Designing a minibinder against SAT2 from Bugula neritina

The site considered here on SAT2, a protein from Bugula neritina, poses a problem of mixed chemistry: oily side chains lie among basic and acidic ones. Covering a nonpolar surface releases ordered water and favors association, but taking water from a charged group is costly unless a partner replaces it. A binder has to balance the two.

The target sequence, which may be one domain of the protein, is: MAAIIRDVEQKDFTELRSLMLENAARQDLGVTRLPSVEKLAIDCLKSQPPKFNCLVCEEGDRIVGYAIYSFGYSTWMARVLNIDDFHTQPHCEYEVKYKLLKRLIKIAIEKDCKRTAWTSSASDHDEFWTKQGAVDVTVTEAWHQCRVDKSNFNTSKLK

The starting binder, 63 residues long, is: RRSRRRRRRNRAMYRFLERIIEDILEEDDLDGEERELLLRRFVDFLRDYGDDEEAEAFYRRFR

Computed backbone of the complex, before any changes:
Amino acid sequence: MAAIIRDVEQKDFTELRSLMLENAARQDLGVTRLPSVEKLAIDCLKSQPPKFNCLVCEEGDRIVGYAIYSFGYSTWMARVLNIDDFHTQPHCEYEVKYKLLKRLIKIAIEKDCKRTAWTSSASDHDEFWTKQGAVDVTVTEAWHQCRVDKSNFNTSKLK
Amino acid sequence: RRSRRRRRRNRAMYRFLERIIEDILEEDDLDGEERELLLRRFVDFLRDYGDDEEAEAFYRRFR
């Protein structure tokens, strides 16, 4: 059965959320708090601007994968497409993941992006990406990813 | 020596994108206007990050 890649629709969010939980479990992320189906649909389809963009992989009448992406800006490259999440179910053939990636690249070109980028966990850093020629910039260029969580936003005010 | 190392990194990036872009351009259901836009944008990318000769050769292959 051939997979179809399309934009997410209102009807998909129950299955999408299930896939997000499946992906978190597969990566051993310990995720206990995901937005509700209703919050995801509002954030994606109703917010202005949308809080995230989403593609789904449809096989028959089921959703078997998804990708979440956003646009960034680089001072040297201008527009960049960031792949924020990328998952297909284990039964999916390699070609389904390739179709999903291909659609993301097509979007990047249509939007005049000069780069696509993502971050993978250690457990999800697999050969699919290196087989497509992706570069691990932590290794090759020593880039570090840093964050400050909300709980630490105001620590400088404490005495 | 510095420009040779930069060309190597650029060429690896080209191969990653070029293979996928070739596959996109060969899709049976891609309409002609969309195909022309994608082709033009990748040719412009090649001019910016590669050379005009490579960009022209790519354009001729897929026009």
């Amino acid at each position: 059965m051939a997979a179809i890649i399309r934009d997410v629709e209102q009807k998909d969010f129950t299955e999408l959320r299930s896939l997000m939980l499946e992906n978190a479990a597969r990566q051993d992320l310990g995720v206990t708090r995901l937005p509700s189906v209703e919050k995801l649909a509002i954030d994606c389809l109703k917010s202005q601007p949308p809080k995230f963009n989403c593609l789904v992989c449809e096989e028959g009448d089921r959703i078997v994968g998804y990708a979440i992406y956003s646009f960034g800006y680089s001072t040297w490259m201008a527009r960049v497409l960031n792949i924020d999440d990328f998952h297909t179910q284990p039964h999916c053939e390699y070609e389904v993941k390739y179709k999903l990636l291909k659609r993301l690249i097509k979007i990047a070109i249509e939007k005049d992006c000069k780069r696509t980028a993502w971050t993978s966990s250690a457990s999800d850093h697999d050969e699919f990406w290196t087989k497509q020629g992706a570069v691990d910039v932590t290794v090759t260029e020593a880039w570090h990813q840093c964050r400050v969580d909300k709980s630490n936003f105001n620590t400088s005010k404490l005495k | 020596r510095r420009s040779r190392r930069r060309r190597r990194r650029n060429r690896a990036m080209y191969r990653f994108l070029e293979r996928i872009i070739e596959d996109i351009l060969e899709e049976d259901d891609l309409d002609g206007e969309e195909r022309e836009l994608l082709l033009r944008r990748f040719v412009d990318f090649l001019r910016d990050y590669g050379d005009d000769e490579e960009a022209e050769a790519f354009y001729r292959r897929f026009r």

Every structure and outcome below is a computed prediction, and none has been tested by experiment. Mutations are always in the binder, and each variant is compared with the parent sequence, meaning the best design up to that point.

L17 lies in the binder's first helix, and its contacts are unknown because the starting design has no reliable placement on the target. Is the L17F variant predicted to gain or lose affinity?

Result: It gains predicted affinity and becomes the parent sequence. F17 settles against target I105, I109, K114, R115 and T116. The broad ring probably covers enough nonpolar surface to anchor the helix.

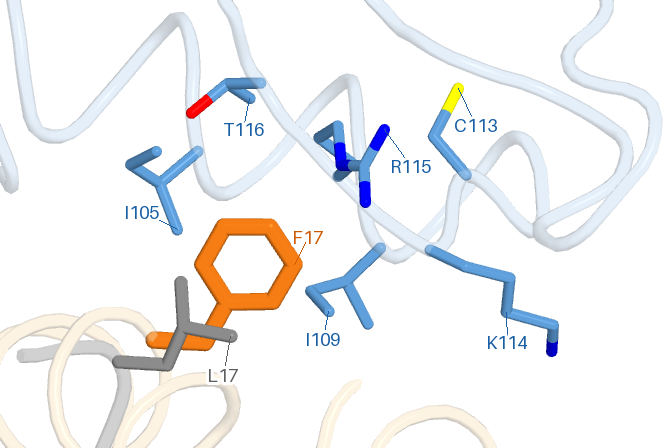
L17F near target I105, I109, R115 and T116, with the old side chain gray, the new one orange and target residues blue. These views use one predicted model apiece and draw its polar contacts as dashes; some don't hold up in repeat predictions, and the text doesn't count them.

Y49, in the binder's second helix, rests against target M77 and K114. Does Y49H damage modelled binding?

Result: It doesn't; predicted binding is stable, and the parent keeps Y49. Histidine only grazes the same residues, so a smaller polar ring seems adequate at this stage.

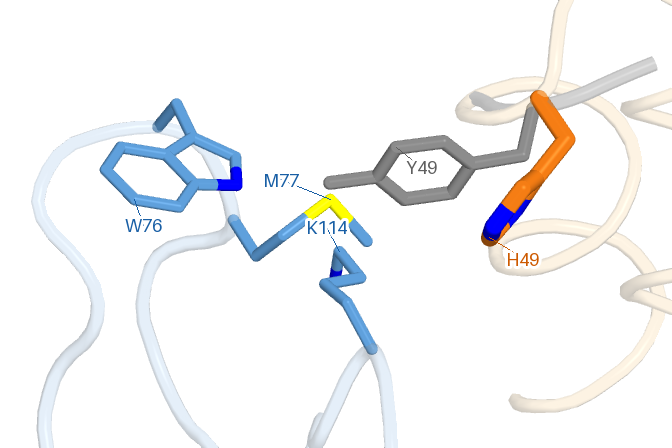
Y49H with target W76, M77 and K114.

D48, also in the second helix, forms a salt bridge with target K114 but sits near the like charge of target D112. Would the D48Y variant be expected to bind more weakly than the parent sequence, or more strongly?

Result: More strongly, most likely, and D48Y is kept. Y48 lies against K114, and binder R19 gains a hydrogen bond to the backbone of target Q132. Relief from repulsion, together with a ring against the lysine's hydrocarbon stem, may outweigh the lost salt bridge.

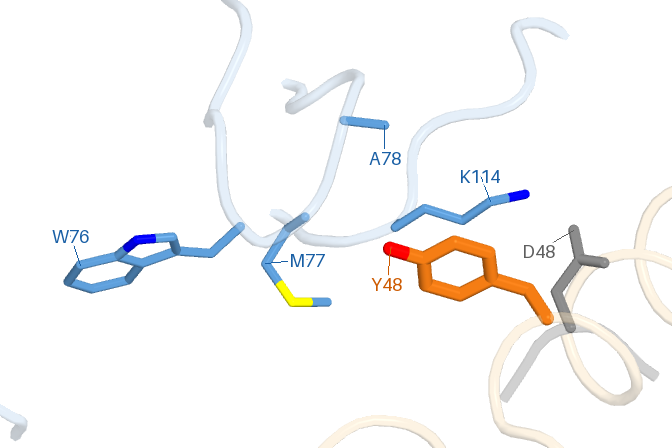
D48Y with target W76, M77, A78 and K114.

E27, in the first helix, pairs with target K102, while R41, in the second, leans on target I109. If E27H/R41N is introduced, does predicted binding go down?

Result: No, it goes up, and both mutations are carried forward. H27 makes no lasting contact, but binder D23 and D28 now form salt bridges with K102. N41 still touches I109 and hydrogen-bonds to the backbone of target I109 and E110. Binder L37 also reaches E110, while binder E34 leaves target K106. The new polar contacts plausibly help, though neither mutation can be credited alone.

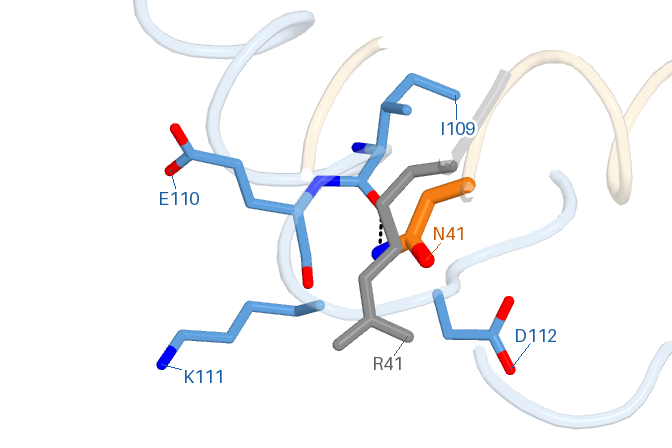
The R41N mutation of E27H/R41N, with target I109, E110, K111 and D112.

L30, in the loop between the binder's helices, just brushes target K106. Does the L30M variant gain or lose computed affinity?

Result: Neither; predicted affinity is about the same, and L30 stays. M30 and binder E34 both meet K106, while binder F16 loses touch with target G133. Extra contact with a flexible lysine may be worth little here.

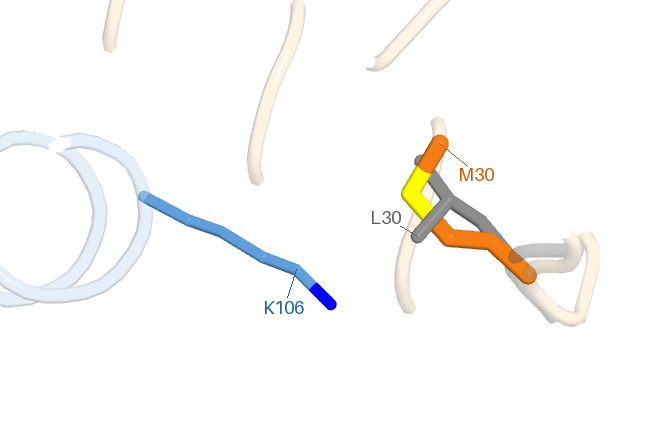
L30M with target K106.

F42, in the second helix, sits against target I109. Is F42Y predicted to damage binding?

Result: It is; modelled binding suffers, and F42 stays. Y42 still contacts I109, and binder R19 loses a hydrogen bond to target Q132. The added hydroxyl may be poorly accommodated in nonpolar surroundings, though the contacts do not establish this.

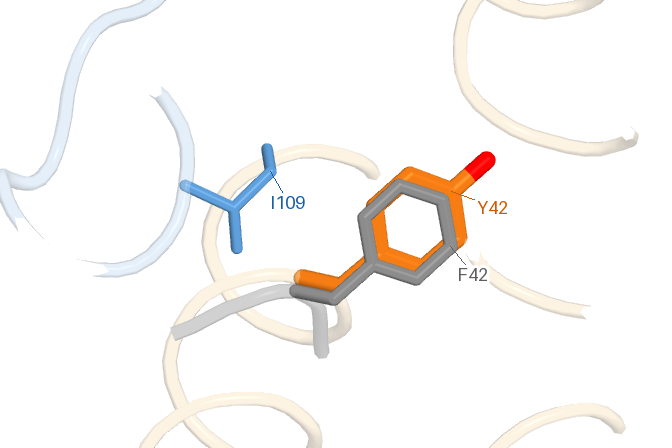
F42Y with target I109.

R19, in the first helix, hydrogen-bonds to the side chain and backbone of target Q132. Would the R19E variant be expected to bind more weakly or more strongly?

Result: Probably neither; predicted binding is roughly equal, and the parent is unchanged. E19 has no persistent partner on the target, and binder F16 loses target G133. The arginine's hydrogen bonds apparently add little, perhaps because water can replace them.

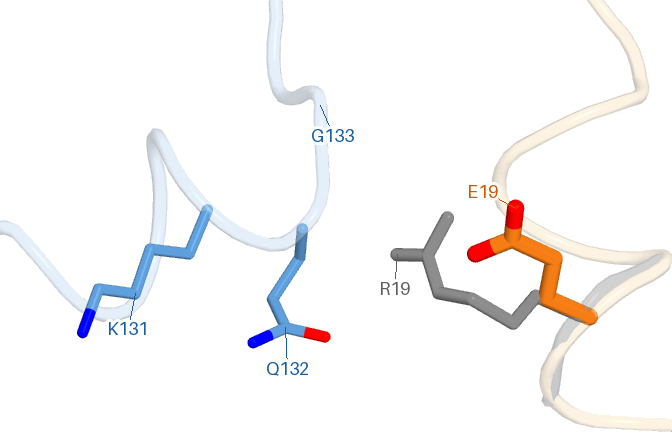
R19E with target K131, Q132 and G133.

Binder Y49 now touches target M77 and hydrogen-bonds to the backbone of target K114. With Y49I, does computed binding go down?

Result: Yes, it drops, so Y49 remains. I49 makes no sustained contact. Binder I21 loses target I105 and binder F45 loses target I109, although binder L38 gains target E110. Since histidine was tolerated in an earlier parent, the position may prefer a flat ring with a polar group to a short, branched hydrocarbon.

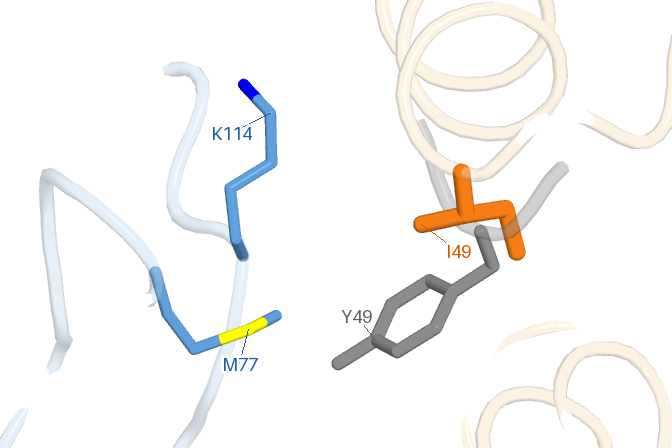
Y49I with target M77 and K114.

N41, in the second helix, touches target I109 and hydrogen-bonds to the backbone of I109 and E110. Is the N41P variant predicted to gain or lose affinity?

Result: It loses a great deal of predicted affinity and is dropped. The binder no longer has a dependable placement. Proline cannot donate those hydrogen bonds, and it probably also distorts the helix that carries neighboring interface residues.

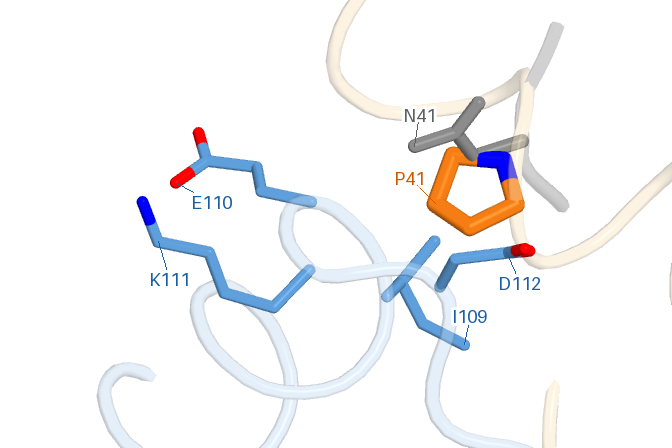
N41P laid onto the parent's pose, with target I109, E110, K111 and D112.

D23, in the first helix, hydrogen-bonds to target Y98 and forms a salt bridge with target K102. Does D23K damage modelled binding?

Result: It does; predicted binding suffers severely, and D23 is retained. No convincing complex emerges. The charge reversal probably turns attraction to K102 into repulsion and gives up the bond to Y98.

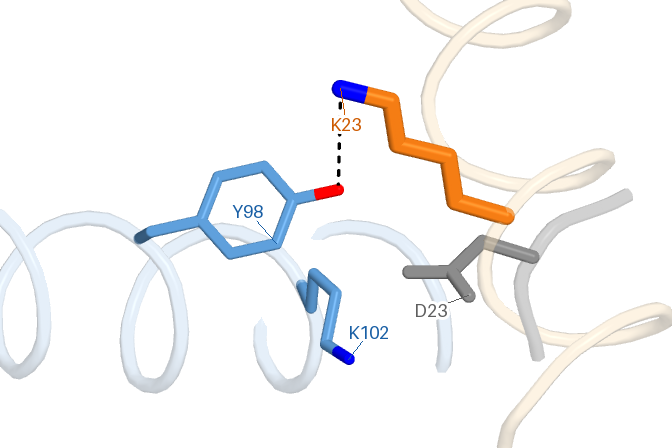
D23K with target Y98 and K102.

Binder F17 lies against target I105, I109, R115 and T116. Would the F17L variant, which restores the starting residue, be expected to bind more weakly or more strongly?

Result: More weakly, most likely, so F17 stays. L17 reaches only I105. Binder F16 loses that same residue, and binder R19 loses a hydrogen bond to target Q132. The complex survives, presumably supported by the other retained mutations, but leucine appears too small to span this patch.

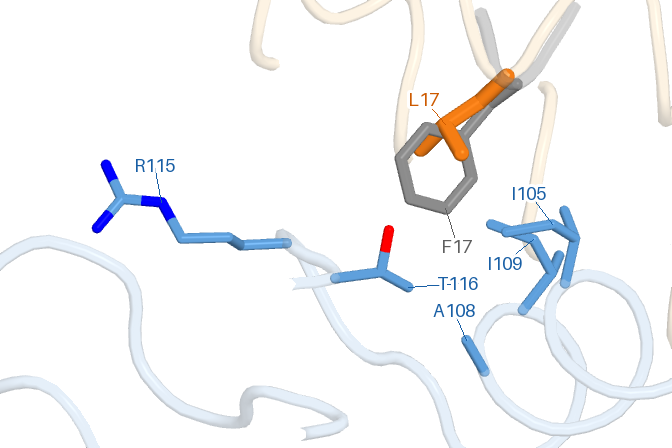
F17L with target I105, A108, I109, R115 and T116.

In the second helix, L37 contacts target E110 and F42 contacts target I109. If L37M/F42Y is introduced, does predicted binding go down?

Result: Yes, it drops, and neither mutation is kept. Both new side chains keep the old partners, so the contacts offer no explanation. F42Y alone was unfavorable in this same parent and could account for the loss. L37M does not rescue it, and its own effect is unknown.

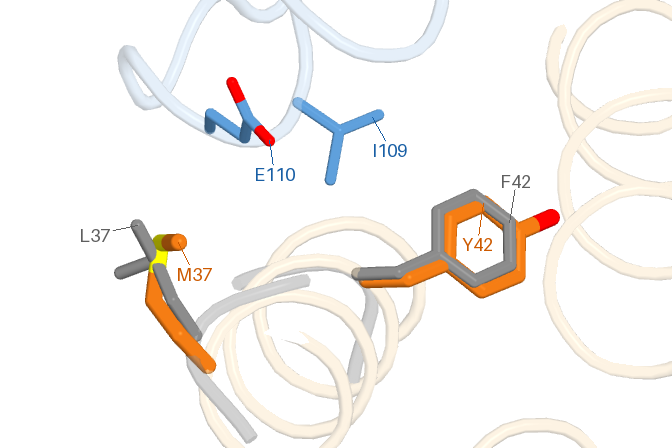
L37M/F42Y with target I109 and E110.

F16, in the first helix, touches target L101, I105, Q132 and G133. Does the F16M variant gain or lose computed affinity?

Result: It gains predicted affinity and becomes the parent sequence. M16 keeps only the contact with Q132, so the gain is not explained by added contact. A flexible side chain may let the helix seat more comfortably than a rigid ring does.

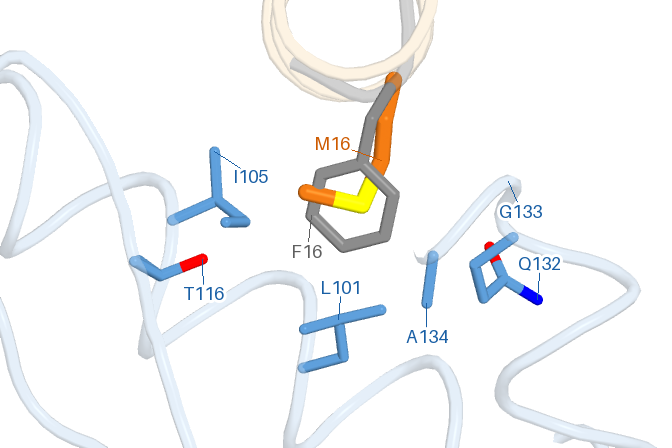
F16M with target L101, I105, Q132 and G133.

A12, in the first helix, has no regular contact with the target. Is A12G predicted to damage binding?

Result: It isn't; modelled binding is stable, and the parent keeps A12. G12 comes only marginally into contact with target G133. Glycine tends to loosen helices, but any such cost does not show at this peripheral position.

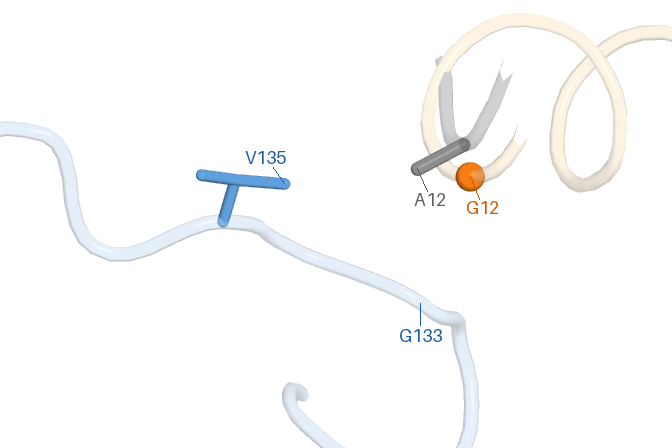
A12G with target G133 and V135.

E18, also in the first helix, makes no lasting contact with the target. Would the E18Y variant be expected to bind more weakly or more strongly?

Result: More strongly, most likely, and E18Y is carried forward. Y18 also stays clear of the target, and the only new feature is that binder D44 comes near the like charge of target D112. The contacts do not explain the gain, which might arise within the binder's own fold.

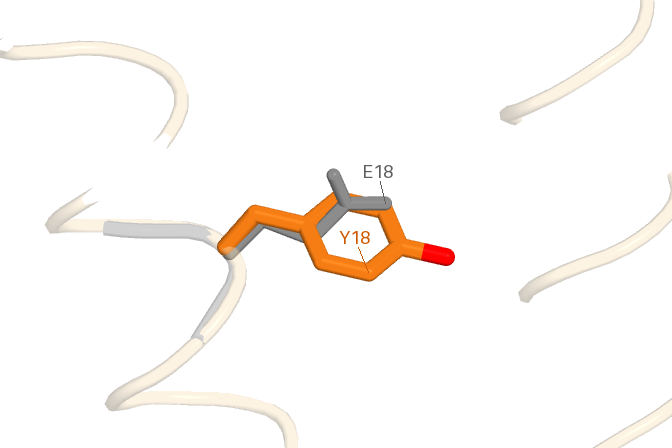
E18Y, with no target residue close enough to be drawn.

F45, in the second helix, lies against target I109 and K114. With F45H, does computed binding go down?

Result: Yes, it drops sharply, and F45 stays. H45 touches the same residues, binder R19 gains a hydrogen bond to the backbone of target Q132, and binder D44 moves away from target D112. These seemingly helpful shifts do not compensate, which suggests that a large nonpolar ring is what matters beside I109.

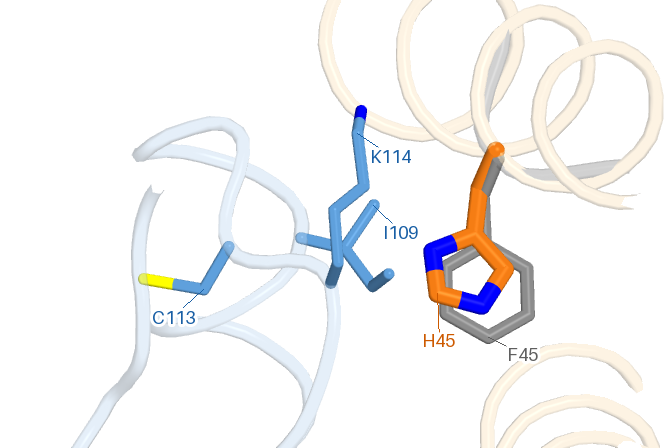
F45H with target I109, C113 and K114.

I21, in the first helix, contacts target I105 and I109. Is the I21N variant predicted to gain or lose affinity?

Result: It loses much of its predicted affinity and is set aside. N21 only skims I105, and the binder shifts on the target, with M16 leaving target Q132 and F45 leaving target I109. A polar amide probably disrupts the hydrophobic center of the interface.

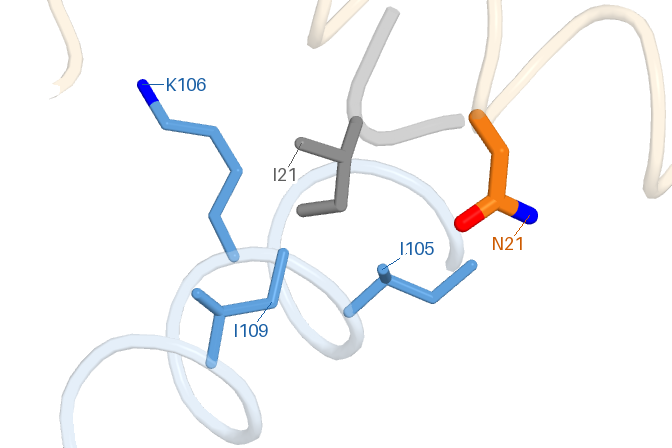
I21N with target I105, K106 and I109.

D28, in the loop between the helices, forms a salt bridge with target K102. Does D28N damage modelled binding?

Result: It does; predicted binding suffers greatly, and D28 is retained. N28 makes only glancing contact with K102. Because asparagine has nearly the shape of aspartate, the negative charge is the likely requirement.

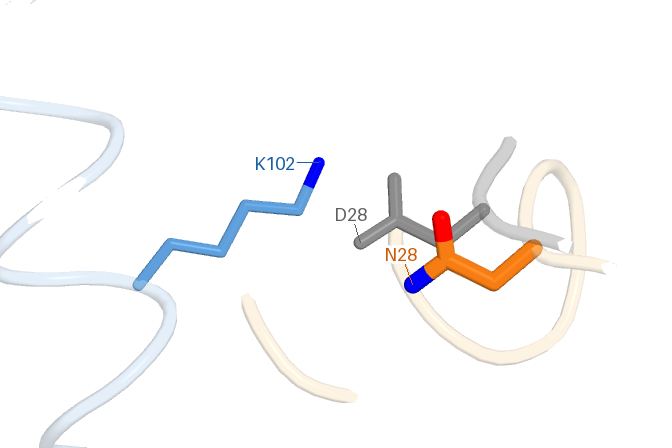
D28N with target K102.

In the first helix, F17 covers target I105, A108, I109, R115 and T116, while I20 meets target Y98, L101, K102 and I105. Would the F17K/I20T variant be expected to bind more weakly or more strongly?

Result: Far more weakly, most likely, and neither mutation is kept. The binder has no trustworthy placement. A charge at 17 and a smaller, polar residue at 20 probably spoil the nonpolar face together, but their shares cannot be separated.

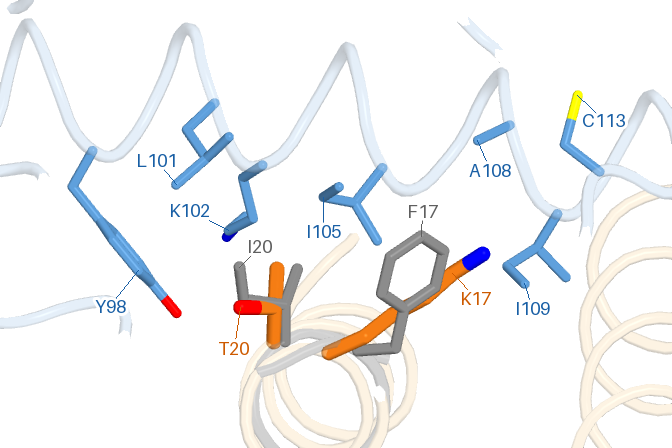
F17K/I20T laid onto the parent's pose, with target Y98, L101, K102, I105, A108 and I109.

The best design overall carries F16M/L17F/E18Y/E27H/R41N/D48Y. It is predicted to bind far better than the starting design, with a confidently modelled interface.

Its sequence is: RRSRRRRRRNRAMYRMFYRIIEDILEHDDLDGEERELLLRNFVDFLRYYGDDEEAEAFYRRFR

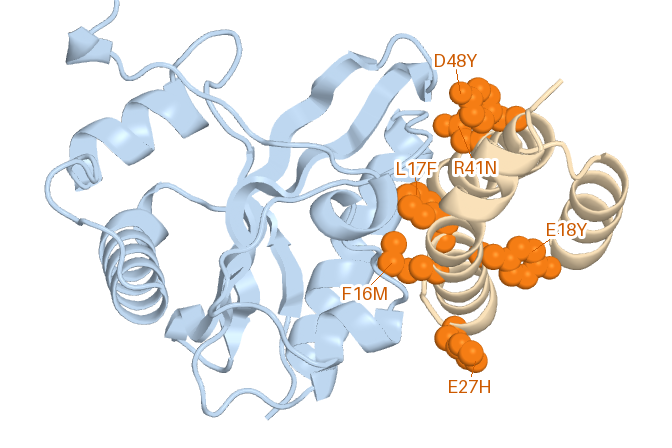
The whole final complex, with the target pale blue, the binder pale orange and the side chains that differ from the start as orange spheres.

For this target, the predictions favor a hydrophobic center over I105 and I109. Phenylalanine at binder positions 17 and 45 and isoleucine at 21 have the clearest support, and phenylalanine is preferred to tyrosine at 42. Binder I20, I24 and L38 extend the nonpolar face, though none is tested alone. At its edge, methionine at 16 fares better than phenylalanine.

Around that center, the predictions favor aspartates at binder positions 23 and 28, facing target K102. Asparagine at 41 suits the backbone of target I109 and E110, although its benefit is seen only together with E27H. Tyrosines at 48 and 49 lie against target M77 and K114 and hydrogen-bond to the backbone of W76 and K114, respectively. Tyrosine at 18 is favored for reasons the contacts leave open, while positions 12, 19 and 30 tolerate the substitutions tried.

The predictions argue against smaller or more polar side chains in the hydrophobic center, isoleucine at 49, proline at 41, an acid at 48 beside target D112, and neutralizing D28 or reversing the charge of D23 opposite target K102.